Q: What are the two sequences?

A: The target is a transcriptional regulator from Ponticaulis: MSDESKIIIEQMAALGQESRFRVFRHLMTAGPDGISAGALAEAMGIRPNTLSTHLGILSRCELIRARRDGRTLYYSANIEGVRDMLAGIVADCCNGHPEVCGVIDDVRVCS

The starting design is an 88-residue minibinder: MRKFLKRAERLADAEDYAELRRVAEKAMAFLLARAEGYEYYEEYEEYEPYFEEDEDEFAMMFIGGLLSLLRQGDYKSAAEFIRDELNA

Every structure and outcome here is computed, and none is a measurement of binding.

Q: Where does the binder sit?

A: Its helix 4 lies along the helical stretch from target N49 to R60 and reaches target R65 and A66. Helix 5 faces target R68, R71 and L73, around a pair of strands and their connecting loop. Helix 2 touches target G56, I57 and R60.

Q: Round 1 mutates the binder with L69Y+S77V+F81Y. Could that weaken the interaction with the target?

A: Yes, it likely weakens it greatly. Binder L69, in helix 4, grazes target A66, R68 and L73, while S77 and F81, in helix 5, rest on target R68 and L73 respectively. The variant has no reliable pose. Two tyrosines may crowd this patch, but the mutations cannot be judged separately.

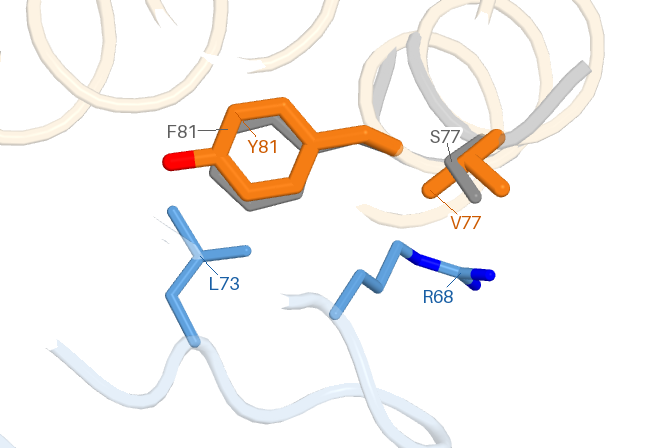
F81Y and S77V overlaid on the earlier pose near target R68 and L73, with old side chains gray, new ones orange and target residues blue. Here and below, any dashes link polar atoms that lie close in one sampled model; the text goes by what most predictions agree on, which may be fewer bonds.

Q: Characterise the binding outcome of M28L+Q72E in round 2.

A: Severely impaired binding is predicted. Binder M28, in helix 2, lies against target G56 and R60. Binder Q72, in helix 4, touches target R65 and hydrogen-bonds to the backbone of target A66. Glutamate lacks glutamine's hydrogen-bond donor, which might matter, but the variant cannot be placed well enough to tell.

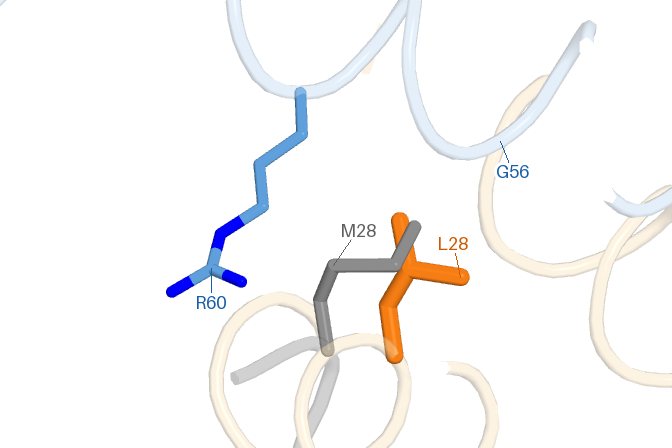
M28L beside target G56 and R60.

Q: In round 3, does the E80A+F81T variant still hold onto the target as well as before?

A: No, it is expected to hold on less well. Binder E80's salt bridge to target R68 becomes simple packing with alanine. Binder T81 hydrogen-bonds to that arginine but gives up phenylalanine's contact with target L73. One hydrogen bond apparently does not repay a lost charge pair and hydrophobic contact.

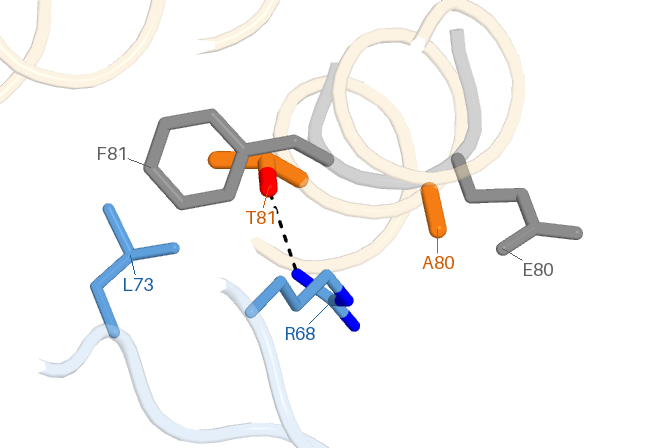
F81T and E80A with target R68 and L73.

Q: Does M61Y+S77H improve binding to the target in round 4?

A: No, it makes predicted binding much worse. Binder M61, in helix 4, fits against target S52 and L55, and binder S77 against target R68. No dependable pose emerges. A rigid ring may not fit where flexible methionine does, and histidine offers arginine no negative charge.

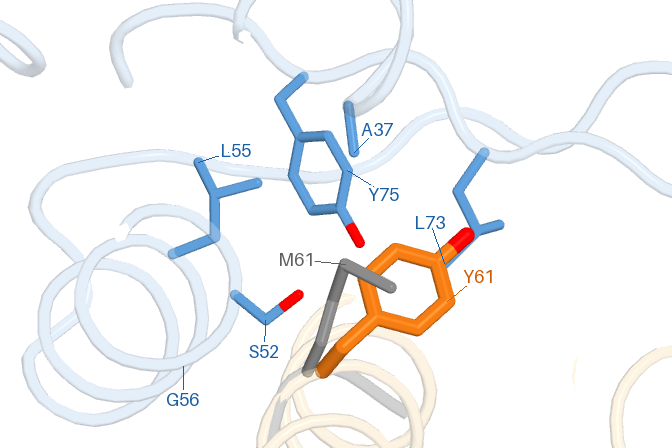
M61Y overlaid on the earlier pose, among target residues including S52, L55 and Y75.

Q: Could round 5's E57D+M60A+S77G weaken the interaction?

A: Yes, it likely weakens it sharply. Binder E57 and M60, in helix 4, touch target N49 and T53 respectively, and binder S77 touches target R68. All three shrink, and the docking becomes uncertain. Lost surface is a plausible cause, and glycine may also loosen helix 5.

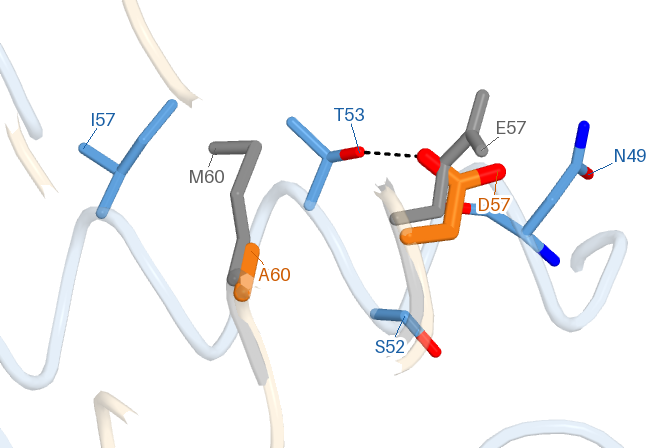
E57D and M60A near target N49, S52, T53 and I57.

Q: What is the binding outcome of R71S+F81M in round 6?

A: Impaired binding, by prediction. Binder R71, in helix 4, hydrogen-bonds to the backbone of target S59 and R60 and forms a salt bridge with target E62. Serine only brushes target E62 and R65. Binder M81 keeps target L73 and adds R68, so losing arginine's long polar reach is the likelier cause.

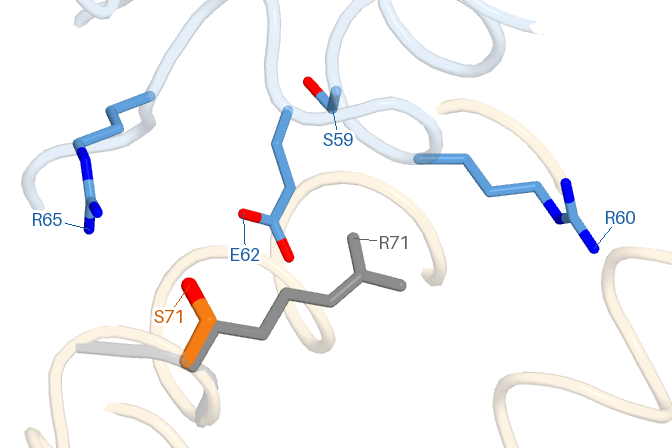
R71S with target S59, R60, E62 and R65.

Q: Does round 7's M28R+L69Q+F81A variant hold on as well as before?

A: No, far less well in the model, with no trustworthy pose. M28R puts a positive charge where methionine meets target G56 and the positive R60. L69Q and F81A strip hydrophobic surface from beside target L73. Either repulsion or lost packing could be responsible.

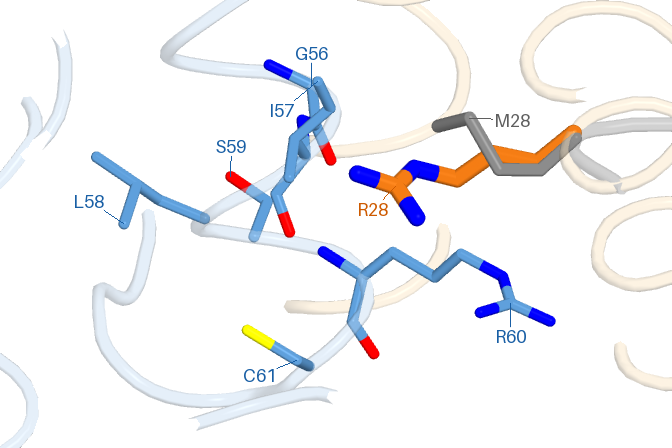
M28R overlaid on the earlier pose, beside target G56 through C61.

Q: Does E80I+D84E improve binding in round 8?

A: No, predicted binding is much worse. In helix 5, binder E80 forms a salt bridge with target R68, and binder D84 with target R68 and R71. Isoleucine removes one charge and glutamate extends the other, possibly upsetting this network, though the variant's placement is too uncertain to show it.

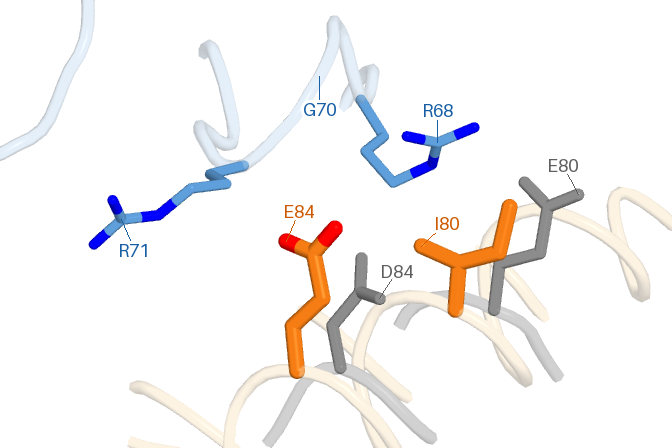
D84E and E80I near target R68, G70 and R71.

Q: Round 9 is E57W+Q72Y+E80N. Could it weaken the interaction?

A: Yes, it likely weakens it drastically, and no convincing pose remains. Large rings replace binder E57, against target N49, and binder Q72, which hydrogen-bonds to the target A66 backbone. Asparagine cannot keep binder E80's salt bridge to target R68. Any of these could contribute.

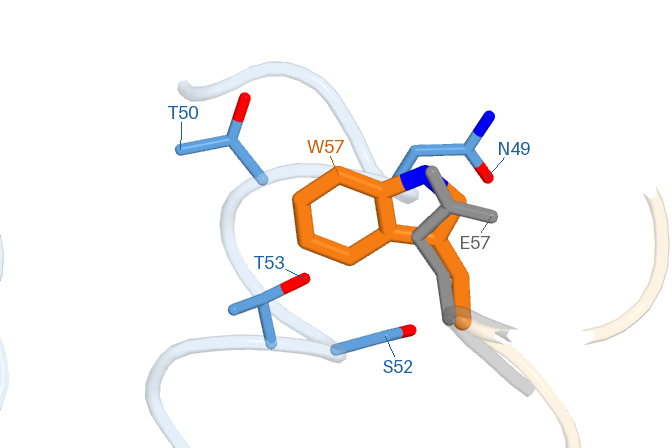
E57W overlaid on the earlier pose, near target N49, T50, S52 and T53.

Q: Characterise the binding outcome of D56E+S68I+S77E in round 10.

A: Improved binding is predicted, and all three carry forward into the running best. In helix 4, binder I68 trades serine's hydrogen bond to the target A66 backbone for packing across target S59, I64, R65, A66 and Y75. Binder E77 turns a simple contact with target R68 into a salt bridge, while binder E56 has no lasting contact. Elsewhere, binder M61 gains target Y75 and binder M60 loses target T53. Broader hydrophobic cover and the new charge pair probably help, though neither is isolated.

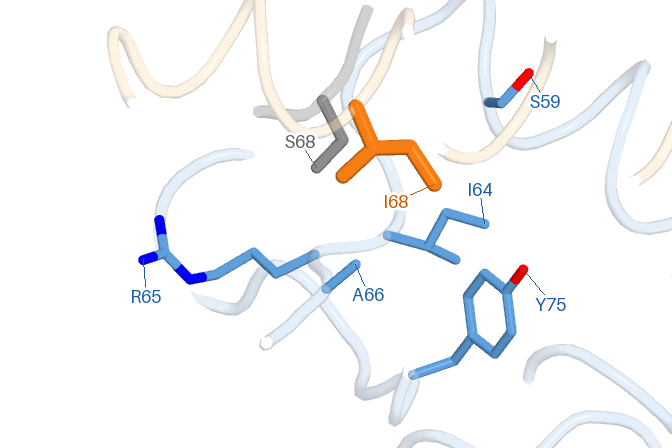
S68I with target S59, I64, R65, A66 and Y75.

Q: With Y40D+G64T added in round 11, does the binder hold on as well as before?

A: Yes, and it is expected to hold even better, so both join the running best. Binder G64, in helix 4, hardly reaches target S59, whereas threonine settles against target S52 and L55. Binder M61 gains target A37 and L51, and binder L69 gains target L73, while helix 2 loses its packing. Threonine may fill a gap, but the loop mutation Y40D could act indirectly despite having no steady target contact.

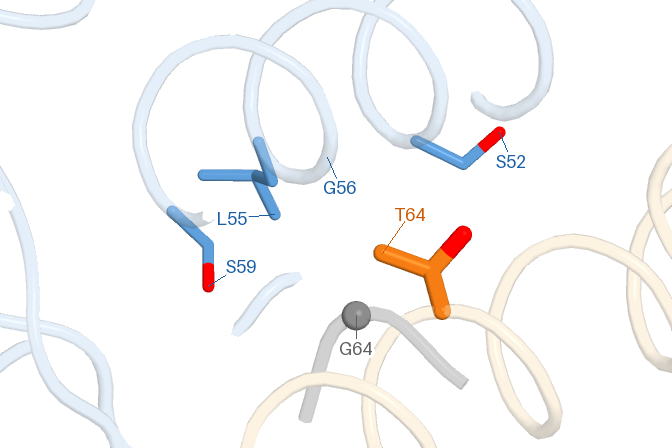
G64T beside target S52, L55, G56 and S59.

Q: Does I68L+E80A improve binding in round 12?

A: No, it makes modelled binding worse. Binder I68 now rests on target L55, S59 and Y75. Leucine keeps the latter two and reaches target I64, R65 and A66, but leaves L55. Binder A80 only skims target R68, where glutamate packs, and binder L69 loses target L73. Either mutation could be the cause.

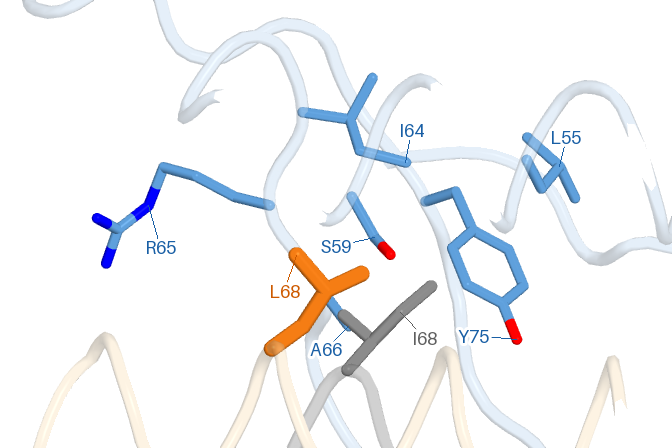
I68L with target L55, S59, I64, R65, A66 and Y75.

Q: Could I68L+D74V+A88Y weaken the interaction in round 13?

A: Yes, it likely weakens it. Binder L68 again leaves target L55. In the binder's loops, V74 loses aspartate's faint contact with target A66, and Y88 meets target R71 as alanine does. Helix 2 regains its contacts, but binder M61 and L69 give up their recent gains. Two setbacks sharing I68L suggest that isoleucine's shape fits better, without proving it.

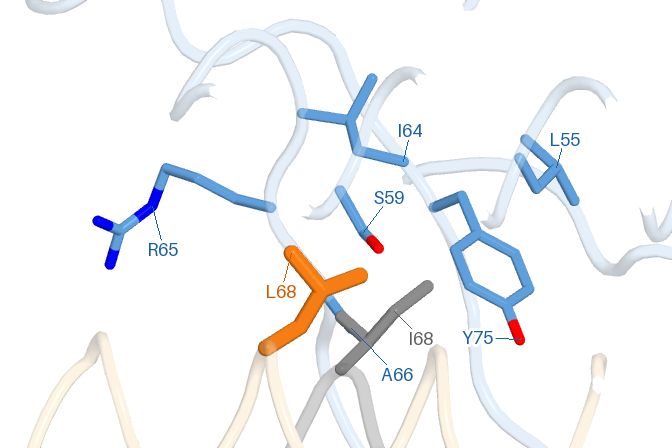
I68L near target L55, S59, Y75 and the I64 to A66 segment.

Q: What is the binding outcome of L32V+E56D+T64I in round 14?

A: Essentially unchanged binding is predicted, so the running best stays. Binder I64 keeps threonine's contacts with target S52 and L55 and adds G56. Binder positions 32 and 56 lose only glancing contacts, with target T53 and N49 respectively. Threonine's hydroxyl appears dispensable.

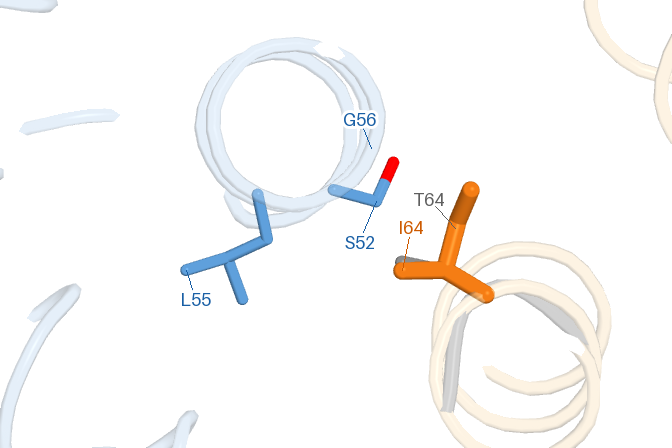
T64I against target S52, L55 and G56.

Q: Does round 15's T64N+F81W variant hold on as well as before?

A: No, it is predicted to hold less well. Binder N64 keeps target L55 and swaps packing on target S52 for a hydrogen bond to its backbone. Binder W81 touches target R68, R71 and L73, just as phenylalanine does. Binder M61 loses target L51, but other contacts come and go too, leaving no clear explanation.

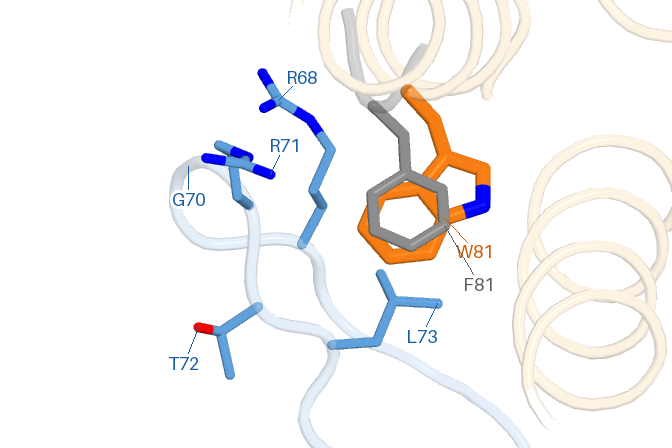
F81W with target R68 and G70 through L73.

Q: Does Y38E+P49Q+T64G improve binding in round 16?

A: No, the prediction is roughly neutral, and nothing is kept. Binder positions 38, in a loop, and 49, in helix 3, stay clear of the target. Binder G64 gives up target S52 and L55, while helix 2 regains its packing, perhaps compensating. That cautions against crediting threonine alone for round 11.

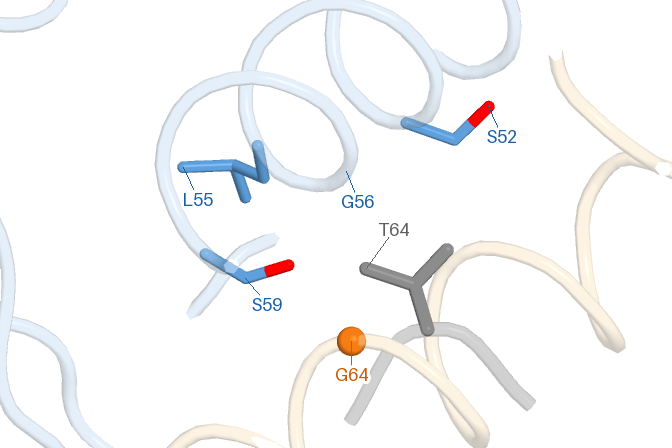
T64G near target S52, L55, G56 and S59.

Q: Could R71S+E77Y weaken the interaction in round 17?

A: Yes, it likely weakens it substantially. Binder R71 lies against target R60, whereas serine just grazes target S59. Binder Y77 still touches target R68 but cannot form glutamate's salt bridge. Both losses plausibly count, and the first echoes round 6.

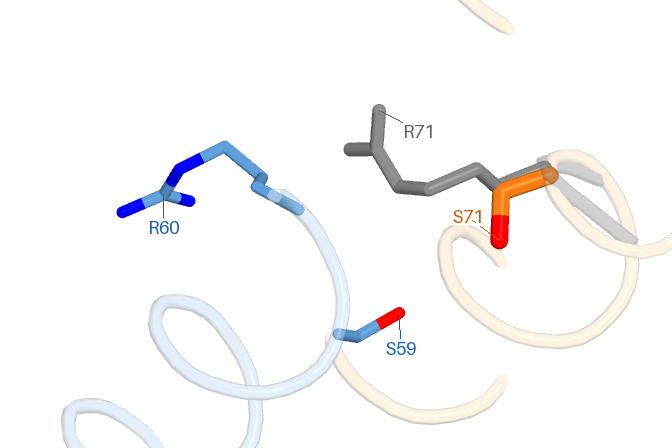
R71S beside target S59 and R60.

Q: Characterise the binding outcome of A8L+L32A+K76R in round 18.

A: Improved binding is predicted, and all three enter the running best. None of the new side chains, in binder helices 1, 2 and 5, steadily touches the target, and binder L32 had only brushed target T53. Binder R71 gains a hydrogen bond to target S59 but also sits near the like-charged target R60. The contacts do not explain the gain well, so it may arise within the binder's fold.

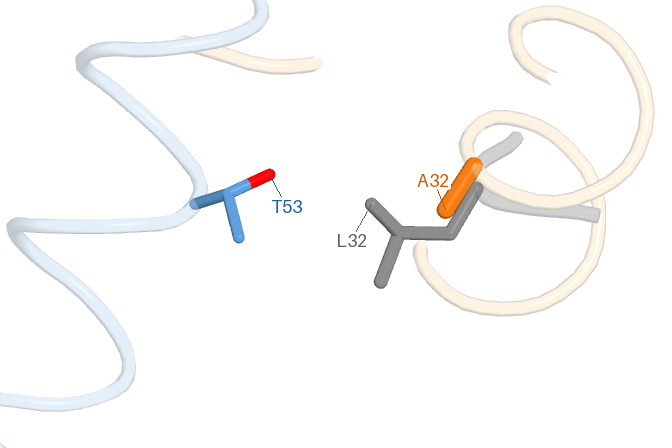
L32A near target T53.

Q: In round 19, does the E57H+Q72Y+F81W variant hold on as well as before?

A: No, its expected hold is far weaker, with no credible pose. Binder E57 touches target P48, binder Q72 hydrogen-bonds to the target A66 backbone, and binder F81 sits among target R68, R71 and L73. The new rings may be too bulky. Q72Y and F81W each appear in an earlier setback, but never alone.

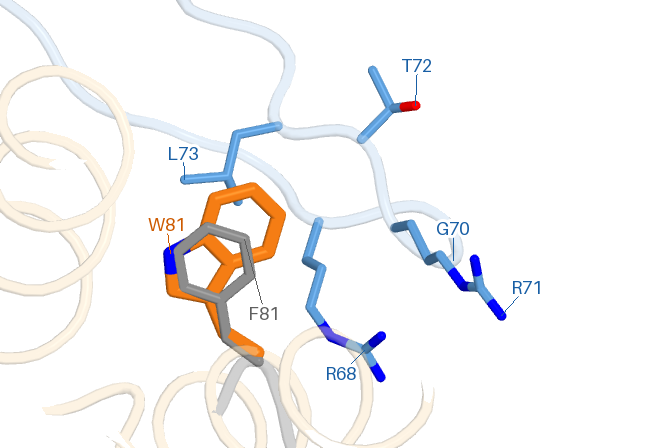
F81W beside target R68, G70, R71, T72 and L73.

Q: Which design is best overall?

A: The round 18 design, carrying A8L+L32A+Y40D+D56E+G64T+S68I+K76R+S77E. It has a confident modelled interface and is predicted to bind far better than the start.

Its sequence is: MRKFLKRLERLADAEDYAELRRVAEKAMAFLAARAEGYEDYEEYEEYEPYFEEDEEEFAMMFITGLLILLRQGDYREAAEFIRDELNA

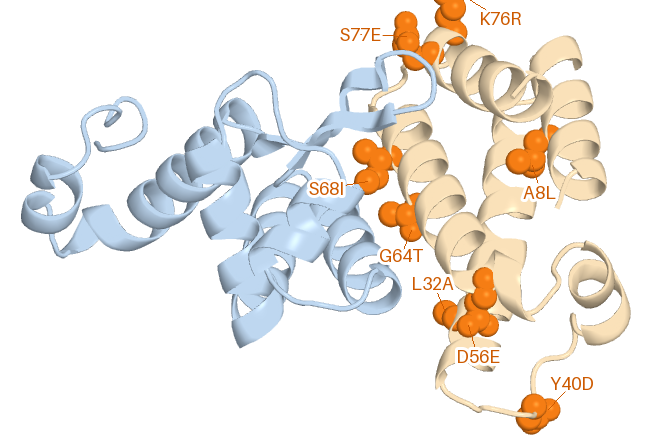
The final complex, with the target pale blue, the binder pale orange and side chains that differ from the start as orange spheres.

Q: What does this target want from a binder?

A: The predictions favor hydrophobic packing from helix 4: binder M61 against target A37, P48, L51 and S52, binder I68 against target L55, S59, A66 and Y75, and binder L69 against target A66 and L73. Binder position 64 is more tolerant, with threonine, isoleucine and glycine all in comparable designs. Long polar side chains suit binder positions 71 and 72, where arginine hydrogen-bonds to target S59 and glutamine to the target A66 backbone.

On helix 5, they favor acids facing the target's arginines: binder E77, E80 and D84 around target R68, and binder E85 at target R71. Binder F81 packs against both arginines and target L73.

They argue against removing those acids, shortening binder R71, replacing binder Q72 or F81, using leucine at binder 68, or adding rings at binder 57, 61, 69 and 77. Since every mutation comes with others, these preferences are inferred from combinations.